Researcher: The target is a PDZ domain-containing protein from Lophotrochozoa: MLKPAKQPPKSPSPTKNKREPRHWNERVHECILSAGPEGLFPMVIKGGAENGQFCYIGEIKQDQMNYHSGKLHHDEILLEIQGQKVSGFTLRDLLEWLKHVSKNSAPVMFKTIKAGE

The starting binder is an antibody Fv: VH: DVQLQESGPSLVKPSQTLSLTCSVTGDSITGEVWSWIRKFPGNRLEYMGYVLSESVTFYNPSLKSRISITRDTSKNQYYLDLNSVTTEDTATYYCANLEDAYWGQGTLVTVSA VL: DIVLTQSPATLSVTPGNSVSLSCRASQSVYKNLHWYQQKSHESPRLLIKYATQLESGIPSRFSGSGSGTDFTLSINSVETEDFGMYFCQQSFTTLQTFGGGTKLEIK

In silico complex, binder last:
């Protein structure tokens, strides 16, 4: 019930027409991390298709993250989690998918993109 | 106490749609990923896809234009539909929850003229 | 697609001896590699999950090791009920894949 600290990031709008931007693909970041022992990632996910937004990362407790490679940052837009494309997900579906992939604290691959163009 | 059981035809003619049901007892299917896997003659296993919800599914790209996996939470069942089958679709079909290691007993489906 | 290559294809062993089965992934799957046993006319039975974790109810003579691309299932002192097919399976990608199997048979 607190005010949001920041407007959610807007989705990029790639065009497939005359130019497919290589820069778009070069801005995609990969991160591999495991959930904690309780099966949770210590970060907040915001947005979701029910709000007309991509799912994006809010607050992160960086000192509690179990990274294997890469790093996640506040305001990054979630594109793909464990091979599943998530950019059109509702927040509810995203959280259910995260619950599924977090089992056994197995390493999970995230693909994200920084907010902004 | 969770049990999965496949049901459906054992013989399907080429060009028809193979339709199978997985009945799940002992737990609700909501909130979990439910898969179909098949084993061909010669013991090759192929992951076919999954359903998590009405809007979250995955299909093996080799099957993408032919496969649909759906669920009915009121019946606690999920389904495989594979259209335009050929004799190469002859296999034993399993329903499974791979994360919790629950498998059905498997059902042999033969595609034959 | 991540290809899992199992070797050997067939392994003949006298009961009481120990064996190791290999699974090699075409790219890293980290620890998301699982081992199954399948006997004739039965469903696959999970033995080892996440490379090294023994599934509940599986005898302690089974163990798994490895990570990344190279994985091993070990059976210490093979018993007669252990004969059958063994498959590895990776779950690191949405398109999950299985190895071609190793047949464990009596020598």
């Amino acid at each position: 019930m607190l005010k949001p600290a920041k407007q959610p990031p807007k989705s990029p709008s790639p065009t497939k027409n005359k130019r497919e931007p290589r820069h778009w693909n070069e801005r995609v970041h990969e991160c591999i991390l495991s959930a904690g022992p309780e099966g949770l990632f210590p970060m907040v996910i915001k947005g979701g298709a029910e709000n007309g937004q991509f799912c994006y990362i809010g607050e992160i407790k960086q000192d509690q993250m179990n990274y294997h490679s890469g790093k996640l940052h506040h305001d990054e837009i979630l594109l793909e989690i464990q091979g599943q494309k998530v950019s059109g997900f509702t927040l509810r579906d995203l959280l259910e998918w995260l619950k599924h992939v977090s089992k056994n604290s197995a390493p999970v691959m995230f693909k994200t993109i920084k907010a902004g163009e | 106490d969770v049990q999965l059981q496949e049901s459906g035809p054992s013989l399907v003619k080429p060009s028809q749609t193979l339709s199978l049901t997985c009945s799940v007892t002992g737990d609700s299917i909501t909130g979990e990923v439910w898969s179909w896997i098949r084993k061909f003659p010669g013991n090759r296993l192929e992951y076919m896809g999954y359903v998590l919800s009405e809007s979250v599914t995955f299909y093996n790209p080799s099957l993408k234009s032919r496969i649909s996996i759906t669920r009915d939470t009121s019946k606690n069942q999920y389904y495989l539909d594979l259209n335009s089958v050929t004799t190469e679709d002859t296999a034993t079909y399993y329903c499974a929850n791979l994360e919790d290691a629950y498998w059905g007993q498997g059902t042999l489906v033969t595609v034959s003229a | 697609d991540i290809v899992l290559t199992q070797s050997p294809a067939t392994l003949s062993v006298t009961p009481g001896n120990s064996v190791s089965l290999s699974c090699r992934a075409s790219q890293s799957v980290y620890k998301n590699l699982h081992w199954y046993q399948q006997k004739s006319h039965e469903s696959p039975r999970l033995l080892i999950k996440y490379a090294t974790q023994l599934e509940s109810g599986i005898p302690s003579r089974f163990s798994g090791s490895g990570s990344g691309t190279d994985f091993t299932l070990s059976i210490n002192s093979v018993e007669t009920e252990d004969f059958g097919m063994y498959f590895c399976q990776q779950s690191f990608t949405t398109l999950q894949t299985f190895g071609g199997g190793t047949k464990l048979e009596i020598k």

Where do they meet?

Modeller: The heavy chain (HC) covers a helical face bearing target Asp93, Glu96, Trp97 and His100, plus nearby Lys103. The light chain (LC) covers loops and strands around target Ile32, Gln82 and Pro107. Numbering is sequential along each chain, and residues without HC or LC belong to the target. All structures and binding outcomes here are computed rather than measured.

Researcher: What happens with HC L52F and LC N32F?

Modeller: The pair is predicted to be neutral, so the starting design remains the reference, our best so far. HC Phe52 keeps leucine's contacts with Glu96 and Trp97 and adds His100. LC Phe32 trades a hydrogen bond to the Pro107 backbone for packing against Ile32, Gln82, Pro107 and Met109. The pose shifts, and gains and losses may cancel.

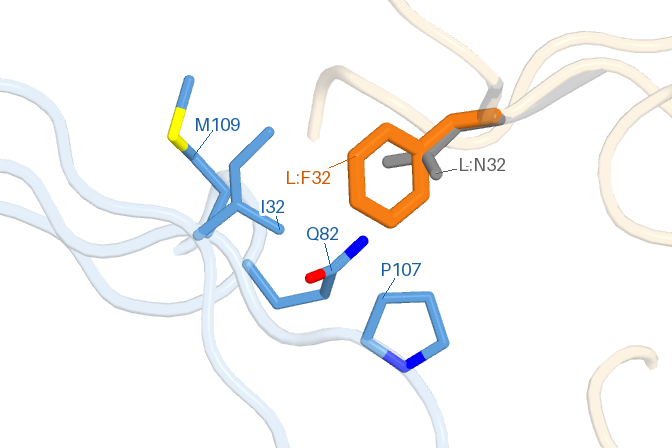
LC N32F near target Ile32, Gln82, Pro107 and Met109, with the old binder overlaid on the new pose (old side chain gray, new orange, target blue). Only one of the repeated predictions is pictured each time, with dashes for its possible hydrogen bonds; the discussion ignores those that don't recur across predictions.

Researcher: And LC F92L?

Modeller: It is predicted to impair binding. The phenylalanine only grazes Ile32, Gln82, Pro107 and Met109, while the leucine makes a backbone hydrogen bond to Gln82. These contacts do not explain the decline.

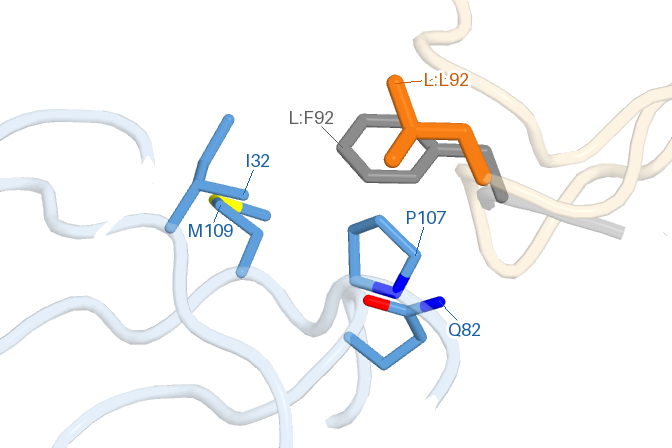
LC F92L beside target Ile32, Gln82, Pro107 and Met109.

Researcher: What about HC V56T with LC K49L?

Modeller: The modelled interaction gets much weaker, and no reliable pose emerges. HC Val56 rests against Phe89 and Asp93, whereas the framework residue LC Lys49 only brushes Asn104. A hydroxyl may suit Phe89 less well than a methyl does, but either replacement could be responsible.

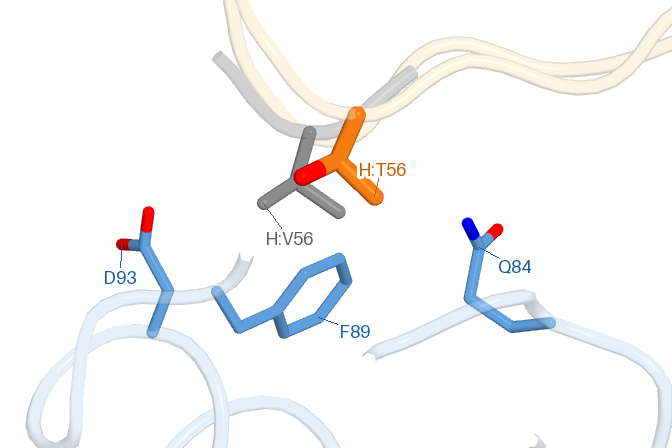
HC V56T near target Gln84, Phe89 and Asp93.

Researcher: How does HC E99Q fare with LC N32F?

Modeller: This candidate is predicted to be beneficial and becomes the reference. HC Glu99 lies against His100 and Lys103; the uncharged glutamine contacts His100 and Val101 and hydrogen-bonds to the Val101 backbone. LC Phe32 again exchanges a hydrogen bond for the largely nonpolar patch around Ile32, Pro107 and Met109.

As the pose shifts, LC Tyr30 gains a hydrogen bond to Glu30, and the HC Val33 backbone gains one to His100, while some LC contacts with Pro107 and Asn104 disappear. Glutamine's ability to donate a hydrogen bond may help, but neither replacement is isolated.

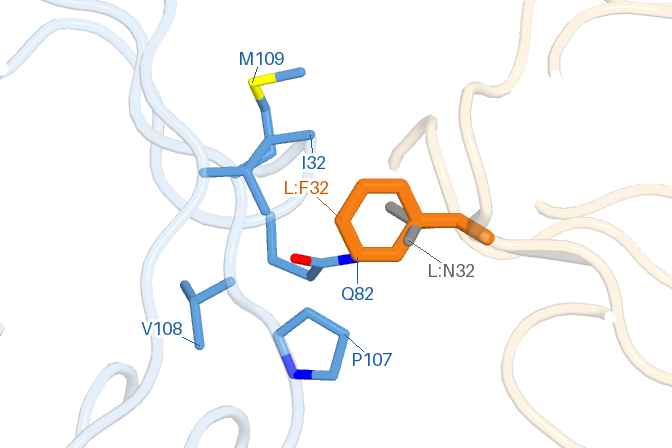
LC N32F near target Ile32, Gln82, Pro107, Val108 and Met109, with the old binder overlaid on the new pose.

Researcher: From there, what does HC Q99L do?

Modeller: It is computed to be unfavorable. Leucine touches His100, Val101 and Lys103 but loses the hydrogen bond to the Val101 backbone, suggesting that the amide offers something packing cannot replace.

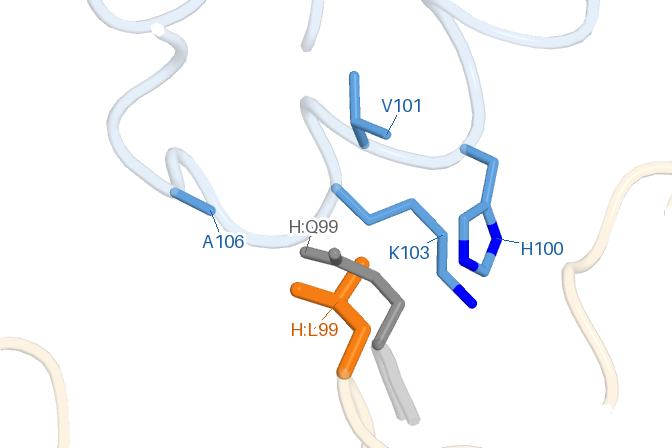
HC Q99L beside target His100, Val101, Lys103 and Ala106.

Researcher: And HC S53L with HC V56D?

Modeller: Together they are predicted to be very harmful, with no dependable pose. HC Ser53 hardly reaches Asp93, while HC Val56 sits against both Asp93 and Phe89. An aspartate there could repel the first and pack poorly on the second, though the bulkier leucine may also contribute.

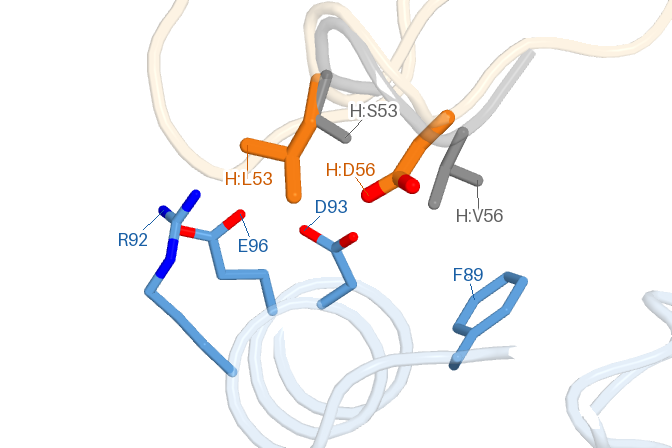
HC V56D and HC S53L overlaid on the reference pose, near target Phe89, Arg92, Asp93 and Glu96.

Researcher: What comes of HC Y50N with HC S55T?

Modeller: The modelled interaction gets stronger, and both enter the reference. HC Asn50 has no steady target contact, giving up tyrosine's hydrogen bond to Gln84 and its packing against Trp97. HC Thr55 retains a hydroxyl and the hydrogen bond to Asp93, and HC Glu32 gains a hydrogen bond to His100. The benefit may be indirect and cannot be assigned to either replacement.

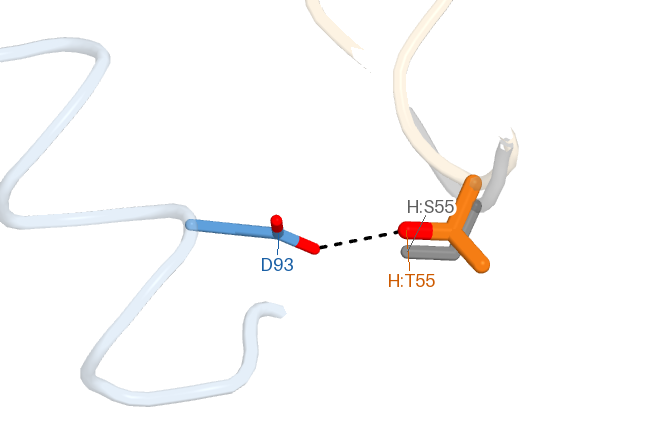
HC S55T beside target Asp93.

Researcher: How about HC V33T with LC Y30V?

Modeller: That is predicted to be strongly deleterious, and the binder cannot be placed with confidence. HC Val33 lies against Trp97 and His100, while LC Tyr30 hydrogen-bonds to Glu30 and covers Ile32 and Met109. Added polarity at one site and lost reach at the other could both matter.

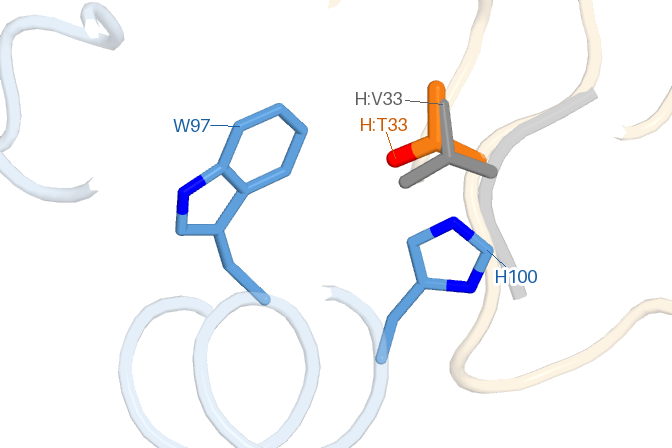
HC V33T overlaid on the reference pose, near target Trp97 and His100.

Researcher: And HC V33S with LC Y30F?

Modeller: This pair is predicted to impair binding severely. The small HC Ser33 touches His100 but loses Trp97 and the backbone hydrogen bond. LC Phe30 keeps Ile32 and Met109 but lacks the hydroxyl for Glu30. HC Glu32 also loses its hydrogen bond to His100, so several losses may add up.

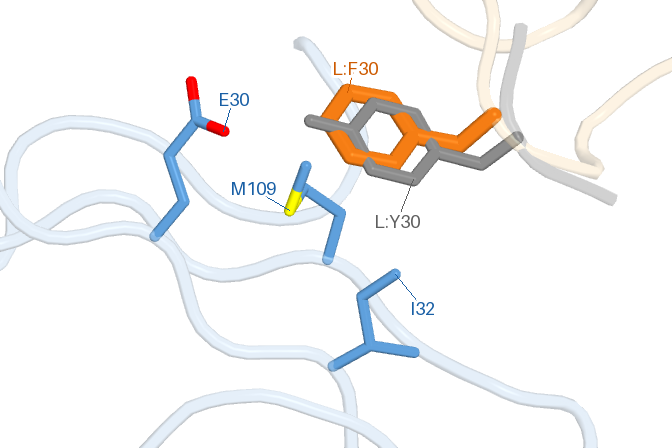
LC Y30F beside target Glu30, Ile32 and Met109.

Researcher: What about HC L52F with LC T94A?

Modeller: They are predicted to be harmless, and the reference stays as it is. HC Phe52 contacts Glu96 and Trp97 as leucine does. LC Ala94 loses threonine's hydrogen bonds to the Gly83 and Gln84 backbones, and some packing on Lys103 and Met109 lapses elsewhere. Those contacts may be dispensable, or the larger ring may compensate.

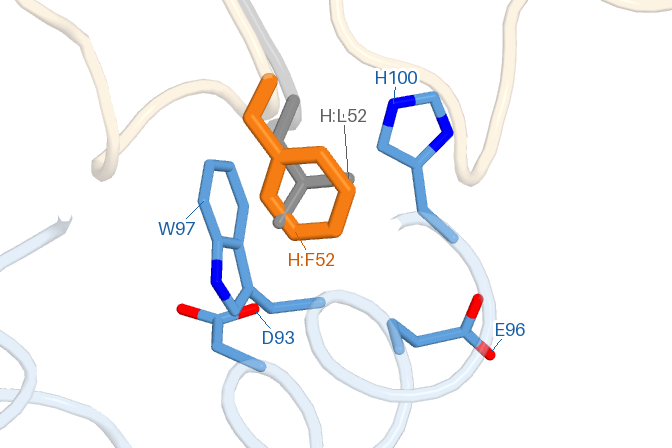
HC L52F near target Asp93, Glu96, Trp97 and His100.

Researcher: What does LC F92L do in this reference?

Modeller: Here it is predicted to be helpful, and it is carried forward. Both side chains lie against Met109, so the contacts leave the gain unexplained. The same replacement is computed to be unfavorable in the starting design; perhaps the smaller leucine fits better now that the pose has shifted and LC Phe32 shares this patch.

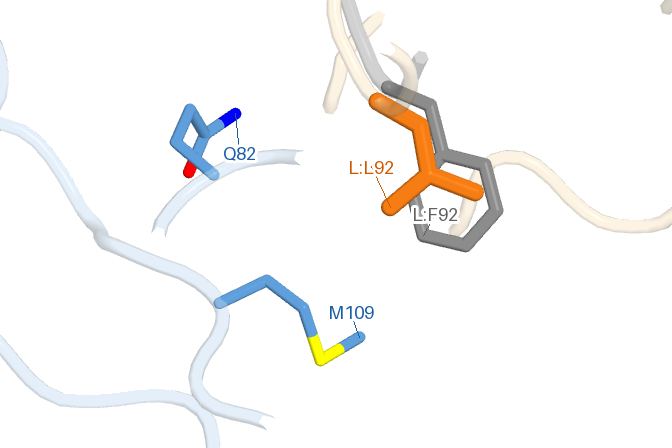
LC F92L beside target Gln82 and Met109.

Researcher: And HC L52R with HC D100Y?

Modeller: The combination is computed to be highly unfavorable and yields no trustworthy pose. It removes the HC Asp100 salt bridge to Lys103 and puts a long, charged side chain where HC Leu52 meets Glu96 and Trp97. Either could be costly.

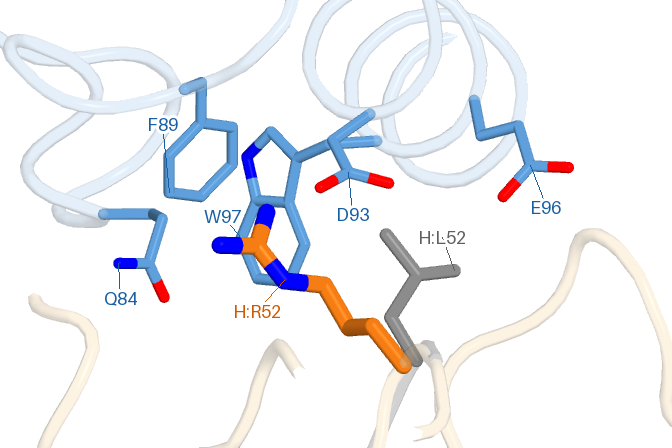
HC L52R overlaid on the reference pose, near target Gln84, Phe89, Asp93, Glu96 and Trp97.

Researcher: How do HC E32F and HC Q99K fare?

Modeller: The modelled interaction gets weaker. HC Phe32 touches Lys103 but forfeits glutamate's salt bridge to it and hydrogen bond to His100. HC Lys99 keeps the hydrogen bond to Val101 but loses contact with Lys103. Removing a negative charge and adding a positive one plausibly suits that target lysine poorly.

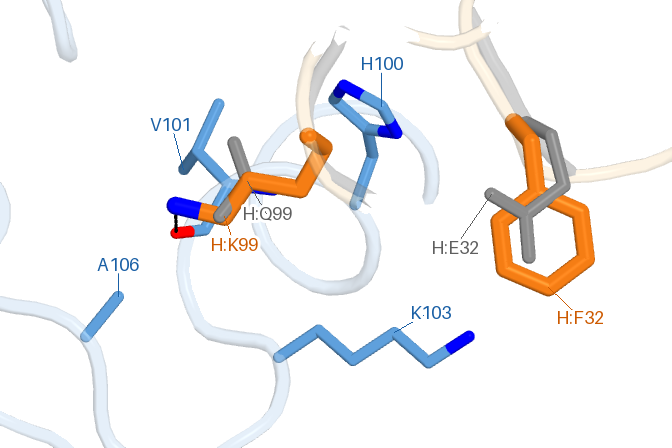
HC Q99K and HC E32F near target His100, Val101, Lys103 and Ala106.

Researcher: What about LC F32D with LC Y50F?

Modeller: This candidate is predicted to be very harmful, and its pose is uncertain. LC Phe32 spans Ile32, Gln82, Pro107, Val108 and Met109, a mostly nonpolar surface where burying aspartate would probably be costly. LC Tyr50, against Ala106 and Pro107, also loses its hydroxyl, and the effects cannot be separated.

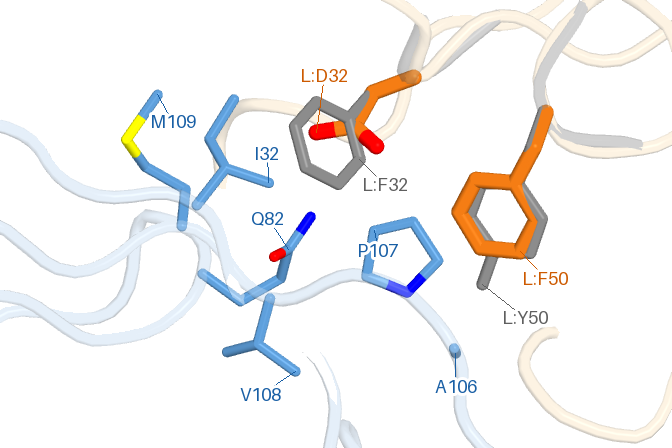
LC F32D and LC Y50F overlaid on the reference pose, near target Ile32, Gln82, Ala106, Pro107, Val108 and Met109.

Researcher: And HC V33Y?

Modeller: On its own it is predicted to be strongly deleterious. Tyrosine still contacts Trp97 and His100, but the hydrogen bonds to His100 from its backbone and from HC Glu32 are gone. The ring may be too large to preserve that arrangement.

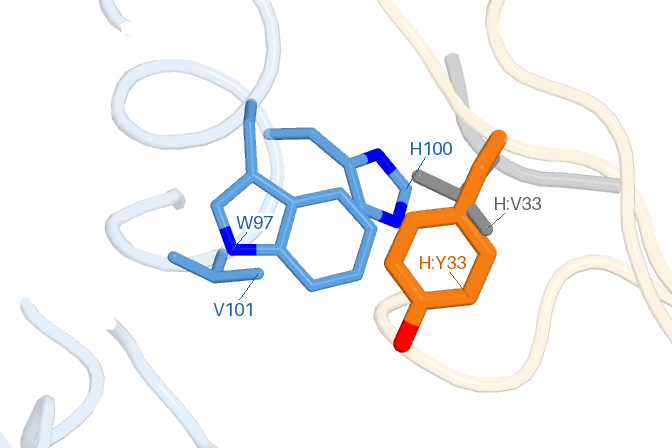
HC V33Y beside target Trp97, His100 and Val101.

Researcher: What does HC L52I do?

Modeller: The modelled interaction gets far weaker. Isoleucine keeps Trp97 but loses Glu96, and HC Glu32 stops packing against His100. Since phenylalanine appears tolerated here in paired replacements, branching next to the backbone is a likelier problem than size.

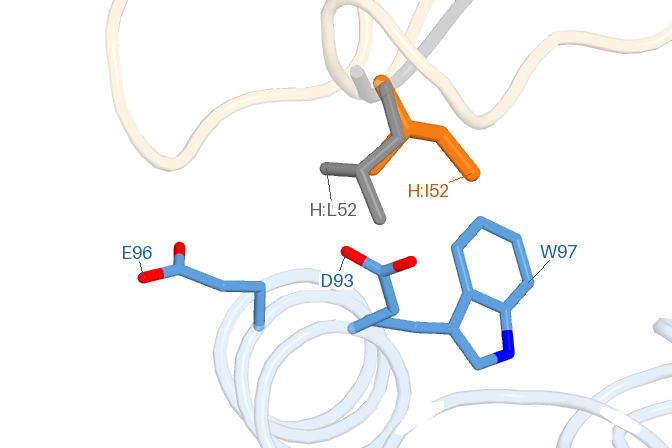
HC L52I near target Asp93, Glu96 and Trp97.

Researcher: Which design is best overall?

Modeller: The one carrying HC Y50N, S55T and E99Q with LC N32F and F92L. It has a confidently modelled interface and is predicted to bind far better than the start: VH: DVQLQESGPSLVKPSQTLSLTCSVTGDSITGEVWSWIRKFPGNRLEYMGNVLSETVTFYNPSLKSRISITRDTSKNQYYLDLNSVTTEDTATYYCANLQDAYWGQGTLVTVSA VL: DIVLTQSPATLSVTPGNSVSLSCRASQSVYKFLHWYQQKSHESPRLLIKYATQLESGIPSRFSGSGSGTDFTLSINSVETEDFGMYFCQQSLTTLQTFGGGTKLEIK

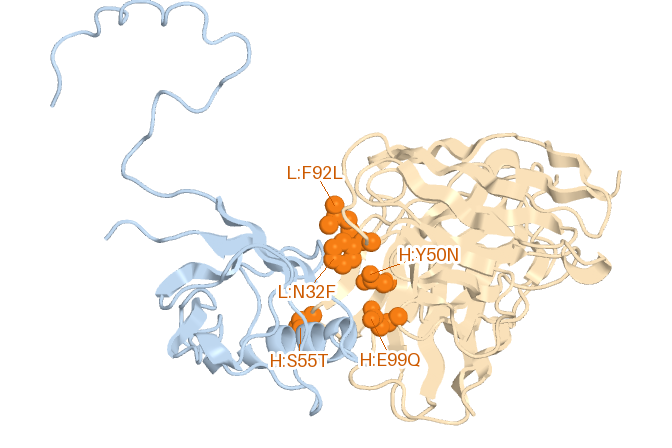
The final complex, with the target pale blue, the binder pale orange and side chains that differ from the start as orange spheres.

Researcher: So what does this target want from a binder?

Modeller: Along the helix, the predictions favor precisely shaped nonpolar side chains: compact HC Val33 against Trp97 and His100, HC Leu52 or perhaps phenylalanine against Glu96 and Trp97, and probably HC Val56 against Phe89. Around them they favor polar partners: HC Gln99 for the Val101 backbone and, less certainly, acidic HC Glu32 and HC Asp100 for Lys103 and the HC Thr55 hydroxyl for Asp93.

On the patch around Ile32, Pro107 and Met109, they favor hydrophobic LC Phe32 together with LC Leu92, whose benefit depends on context, and LC Tyr30 reaching Glu30.

Single replacements argue against tyrosine at HC 33, isoleucine at HC 52 and leucine at HC 99. Paired ones also suggest avoiding polar or charged side chains at the nonpolar contacts, and keeping the acids beside Lys103.